# Minibinder variants against a Sigma 54 interacting domain protein

The target is a Sigma 54 interacting domain protein, and the sequence used here may be one domain of it.

Target sequence: MSEILSTKEETRDSSSTQSKPVLHAHNLTKVYKTGEVEVKALDGVDFQVFEHEMVVLLGESGSGKSTLLNILGGLDVATSGEVYFKDRLISSDSKGLLTSFRREHVGFVFQFYNLIPSLTALENVALVTEIAKNPIKPEEALDLVGLLPRKDHFPGQLSGGEQQRVAIARAIAKQPEILLCDEPTGALDHQTGILVLEAIEQVNRELGTATVVITHNTSVGGIADRVVTLRDGKVSDIQSNSNRLSPSELKW

The binding site is a surface of helices and adjoining loops, which a 90-residue helical minibinder meets mainly with its first helix.

Starting binder: YSYEKFKLEVKFAFIDHLINGGESFKNIKEDLYDVLKFQEDYVSAEDVLKVIKEVEKLAKKVGSSSKEIIEKFIKNLYDLYEERKEKEEQ

The site includes a hydrophobic patch at target L127 and I131, the basic pair R102 and R103, a helical stretch from K95 to S100, and loop residues such as F110, N114 and I116. At the start, binder L8, K11, F12 and I15 gather around target I131, while binder D16 forms a salt bridge with target R102.

All structures and effects on binding are computed, not measured. Each step applies one or more substitutions to the incumbent, the best design so far, and is ranked against it.

## Step 1: E9R/I19T/D34N

The E9R/I19T/D34N variant ranks far lower than the starting design, which remains the incumbent. In that design, binder I19 rests against target R170 and makes a backbone hydrogen bond to N114, binder D34 lies against target K95, and binder E9 grazes target R103. The variant cannot be placed reliably, so its contacts are unknown. An arginine near R103 could cause repulsion, and threonine offers less hydrophobic surface than isoleucine, but the three effects cannot be separated.

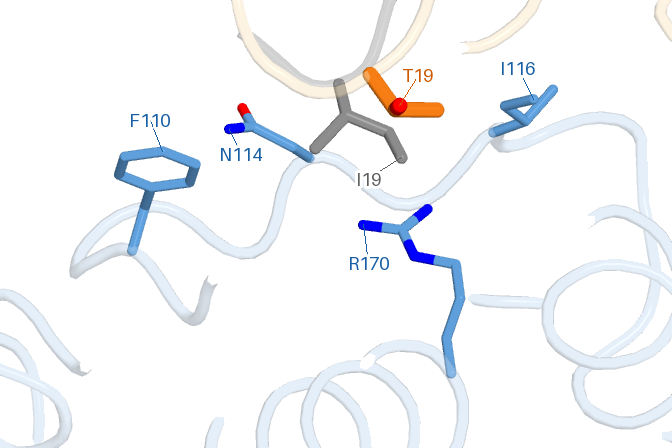
I19T, with the old side chain in gray, the new one in orange, and target F110, N114, I116 and R170 in blue. Dashes in these pictures mark polar contacts in a single prediction; the discussion ignores those that don't recur across predictions.

## Step 2: E9D/F38V

With E9D/F38V the design ranks higher and becomes the incumbent. Where E9 only brushed target R103, D9 forms a salt bridge with it and a hydrogen bond with S100. V38 settles against target G96, whereas F38 had no lasting contact. Nearby, binder K5, L8 and F12 gain contacts with target S100, R103 and T99, respectively. Helix 1 appears better seated, though either substitution could be responsible.

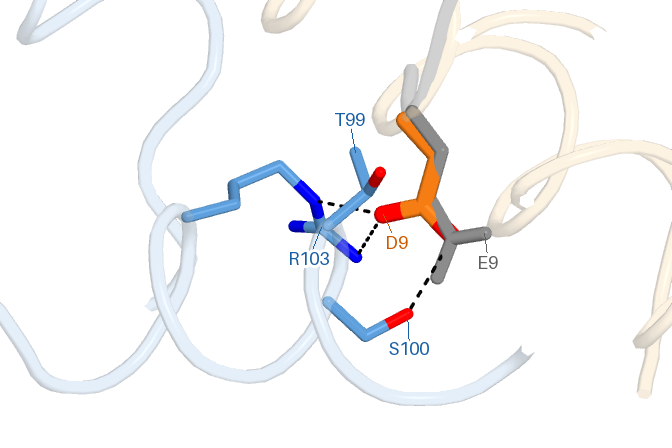
E9D beside target T99, S100 and R103.

## Step 3: D9N/K11W/K26I

D9N/K11W/K26I ranks far lower and is dropped. N9 hydrogen-bonds to target R103 but lacks the salt bridge and the S100 contacts of D9. W11 lies on target I131 as K11 did, and I26 adds a contact with target L75. Binder K5, L8 and D34 each lose an interaction along target T99 to R103. The combination may loosen this edge of the interface, but no single substitution can be blamed.

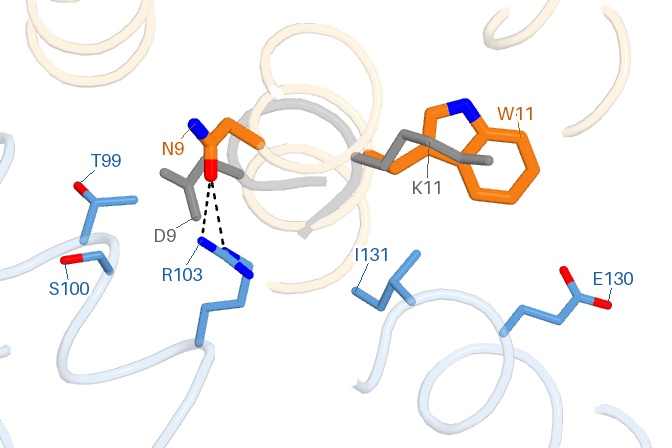
D9N and K11W with target T99, S100, R103, E130 and I131.

## Step 4: I15R/I19V

The pair I15R/I19V ranks far lower, leaving the incumbent in place. Binder I15 normally sits on target L127 and I131, and binder I19 against target R170. No dependable bound arrangement emerges for the variant. Pushing a charged arginine into a hydrophobic patch is a plausible cause, although the shorter side chain at position 19 may also contribute.

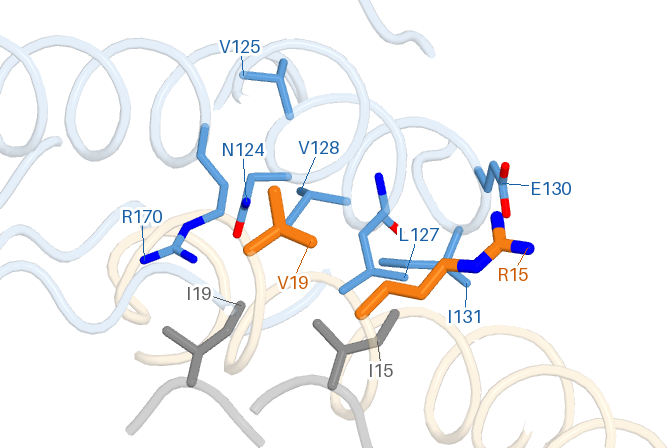
I15R/I19V laid onto the earlier design's pose, near target L127, V128, I131 and R170.

## Step 5: F12W

On its own, F12W ranks lower and is not kept. Binder F12 fits among target T99, R102, R103 and I131. Tryptophan keeps the last three and reaches V128 and K174, but leaves T99. Binder D34 also loses its hydrogen bonds to target T99 and trades packing against G96 for K95. The larger ring seems to gain its reach by disturbing neighboring interactions.

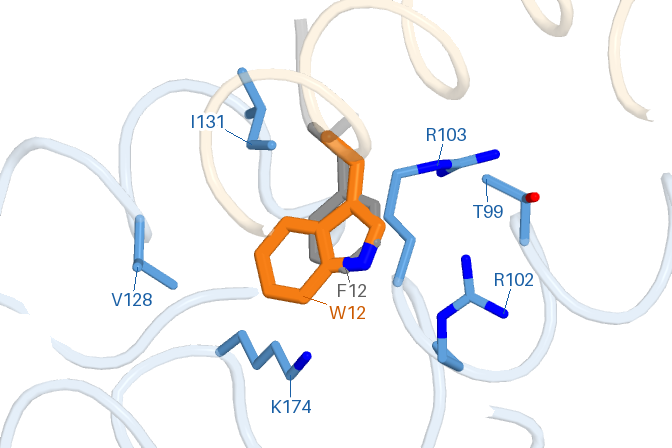
F12W among target T99, R102, R103, V128, I131 and K174.

## Step 6: K11R/L18F/D34N

K11R/L18F/D34N also ranks lower, so the incumbent stands. R11 stays on target I131 and adds a salt bridge to E130. However, F18 gives up the packing of L18 against target I116 and only skims N114, while N34 loses the hydrogen bonds that D34 made to target G96 and T99. Binder F25 also parts from target L75. Together these losses probably outweigh the new charge pair.

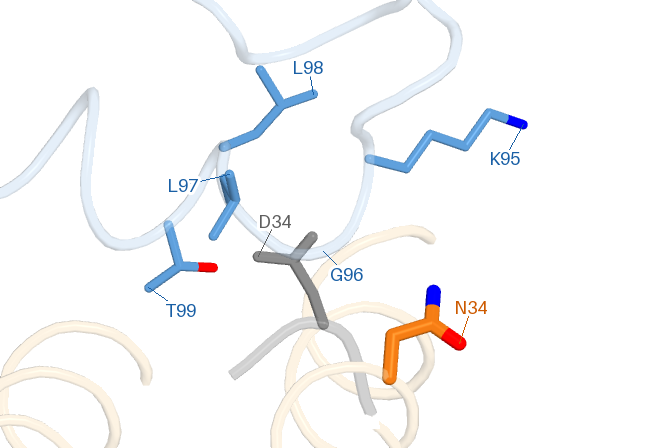
D34N next to the target stretch from K95 to T99.

## Step 7: K5N/V38Y

The ranking is essentially unchanged by K5N/V38Y, and neither substitution is carried forward. Replacing binder K5 removes a positive charge close to target R103, but also a hydrogen bond to S100. Y38 covers target K95, G96 and L97, where valine met only G96, while binder D34 loses some contact with target G96 and T99. The gains and losses may cancel, or each may matter little.

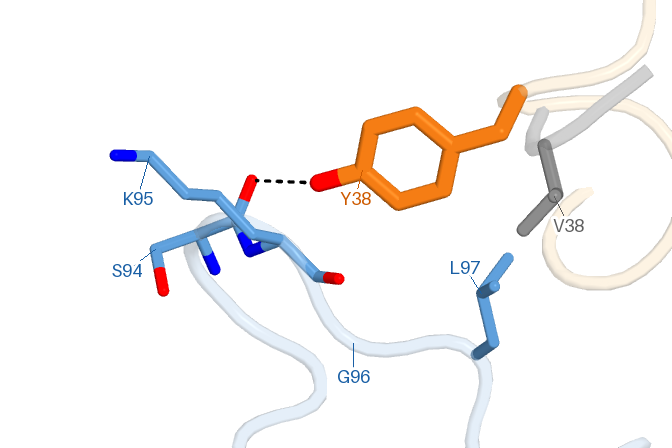
V38Y with target S94, K95, G96 and L97.

## Step 8: I15V

I15V ranks about level with the incumbent, which keeps I15. Valine is one carbon smaller but touches the same target residues, L127 and I131, which suggests that the patch tolerates a smaller aliphatic group. Binder D34 loses contacts with target G96 and T99 at no evident cost, so those losses alone are unlikely to explain step 5.

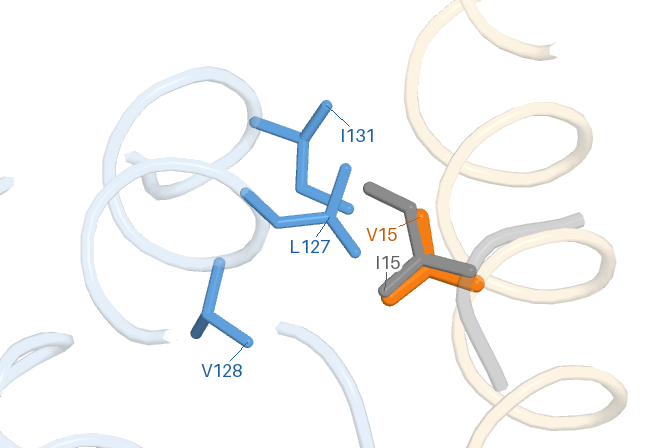
I15V facing target L127, V128 and I131.

## Step 9: A13L

A13L ranks higher, giving a new incumbent that carries E9D/A13L/F38V. Alanine made no consistent contact, whereas leucine reaches target T99. On helix 2, binder D34 and V38 gain packing against target K95 and L97, respectively. The longer nonpolar side chain probably fills spare room beside the threonine. The gain comes even though binder K11 and F12 lose contact with target I131 and binder D16 loses its salt bridge to target R102.

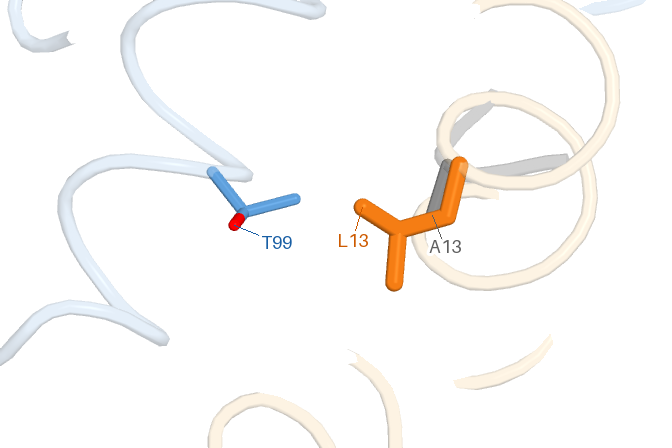
A13L beside target T99.

## Step 10: S24I

Adding S24I leaves the ranking about where it was, and the incumbent is retained. In the binder loop, S24 hardly reaches target L75, while isoleucine lies against both L75 and F110. Binder F12 regains target I131, and binder N20 hydrogen-bonds to target N114. The contacts do not explain why no improvement follows.

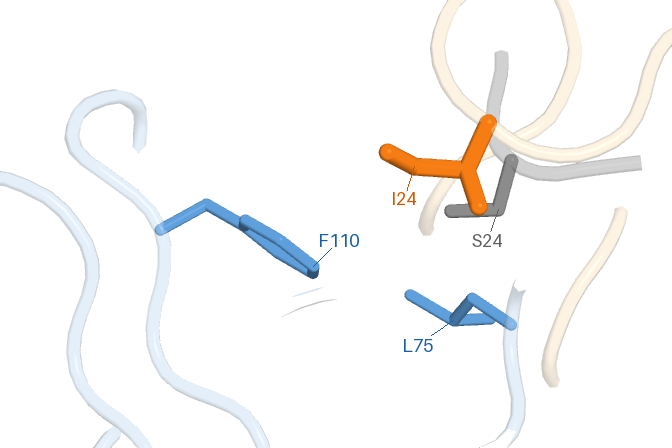
S24I with target L75 and F110.

## Step 11: D16E/S24I/D34E

The D16E/S24I/D34E variant ranks higher, and all three substitutions enter the incumbent. E16 restores the salt bridge to target R102, plausibly because glutamate reaches one methylene farther than aspartate. I24 again meets target L75 and F110. E34 rests on target K95 as D34 did, and binder E30 gains a salt bridge to that lysine. Since S24I alone was neutral, the gain probably involves one or both glutamates, perhaps in concert with I24.

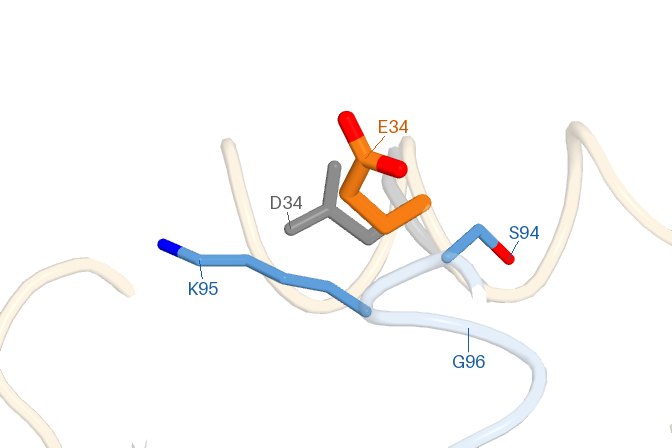
D34E near target S94, K95 and G96.

## Step 12: D9E

Restoring the original glutamate through D9E makes no clear difference in rank, so D9 stays. E9 keeps the salt bridge to target R103 and the hydrogen bond to S100, and adds another to the S100 backbone. Either acid seems to fit in this setting, which cautions against crediting step 2 simply to a shorter side chain.

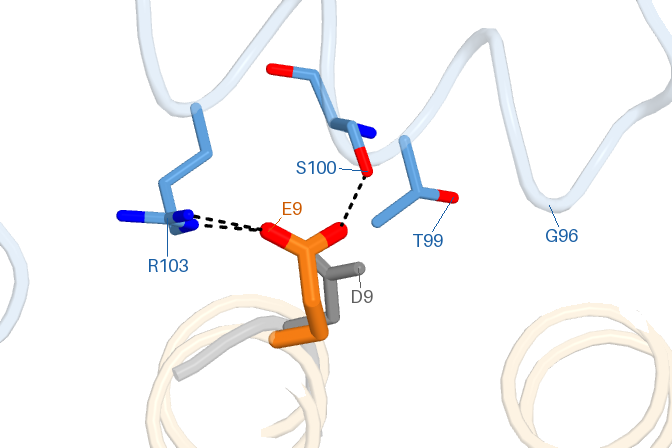
D9E with target G96, T99, S100 and R103.

## Step 13: K5A/I15L

K5A/I15L ranks on a par with the incumbent and is not adopted. Alanine removes the like charge near target R103 but makes almost no contact. L15 holds target L127 and I131, as I15 did, and also touches V128. As in step 8, the patch appears to accept different aliphatic shapes.

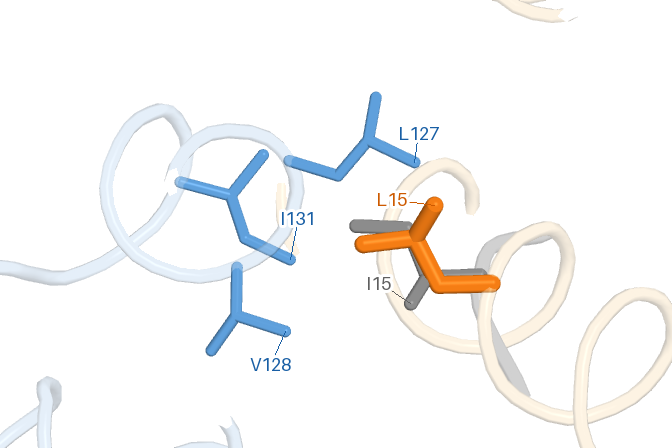
I15L against target L127, V128 and I131.

## Step 14: D9N/E34D/K75D

After D9N/E34D/K75D the rank is much the same, and the incumbent is unchanged. N9 replaces the salt bridge to target R103 with a hydrogen bond and remains bonded to S100. D34 still lies on target K95, although binder E30 loses its salt bridge there. Position 75, on binder helix 4, has no persistent target contact with either side chain. The tolerance of E34D hints that D16E mattered more than D34E in step 11, though neither is tested alone.

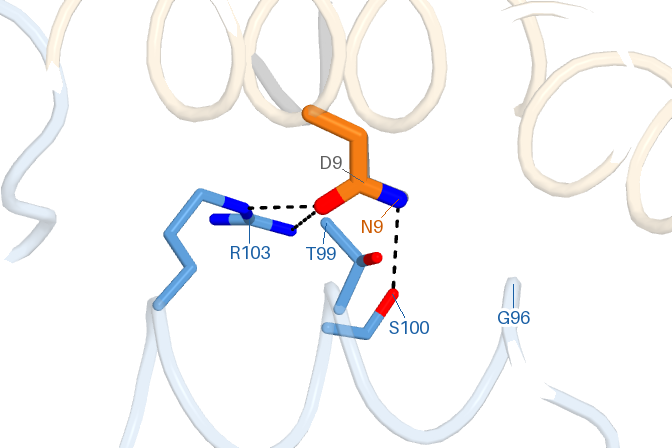
D9N among target G96, T99, S100 and R103.

## Step 15: D9N

By itself, D9N ranks about the same, and the incumbent keeps its aspartate. N9 again hydrogen-bonds to target S100 and R103 and touches T99, so neutral hydrogen bonds appear able to stand in for the salt bridge. The large drop in step 3 therefore more likely involves K11W, K26I or the combination, although that variant had a different parent.

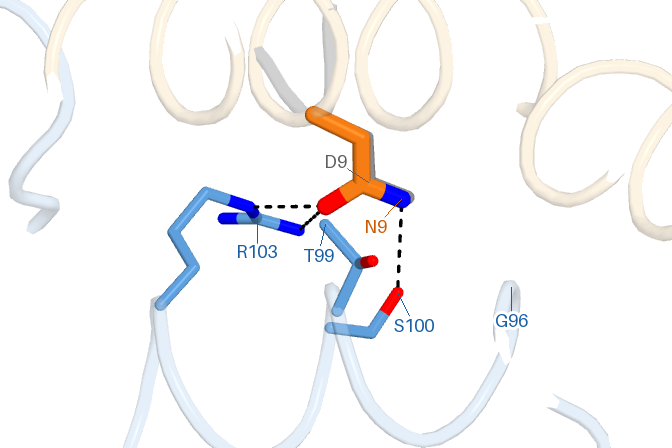
The single substitution D9N with target G96, T99, S100 and R103.

## The final design

The best design overall is the incumbent from step 11. It carries E9D/A13L/D16E/S24I/D34E/F38V, ranks far higher than the start, and has a confidently predicted interface.

Final binder: YSYEKFKLDVKFLFIEHLINGGEIFKNIKEDLYEVLKVQEDYVSAEDVLKVIKEVEKLAKKVGSSSKEIIEKFIKNLYDLYEERKEKEEQ

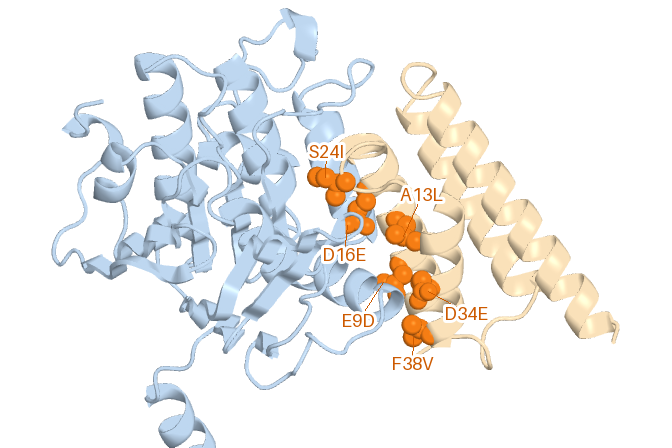
The final complex, with the target in pale blue, the binder in pale orange, and side chains that differ from the start as orange spheres.

## What this target wants from a binder

The predictions favor a first helix that combines a hydrophobic face with polar partners for the target's arginines. Binder position 12 prefers phenylalanine to tryptophan, and position 15 accepts isoleucine, valine or leucine against target L127 and I131. Leucine at 13, reaching target T99, is the only improvement traced to a single substitution. Position 9 can take aspartate, glutamate or asparagine to engage target S100 and R103, while glutamate at 16 suits target R102.

Around this core, the favored design places binder V38 on target G96 and L97, binder E30 and E34 near target K95, and binder I24 on target L75 and F110. Extra contacts at these edges do not by themselves ensure stronger predicted binding.

The predictions argue against a bulkier ring at binder position 12. Less directly, because the evidence comes from combined substitutions, they also favor keeping K11, L18, I19 and K26 and avoiding arginine at positions 9 and 15 and asparagine at 34.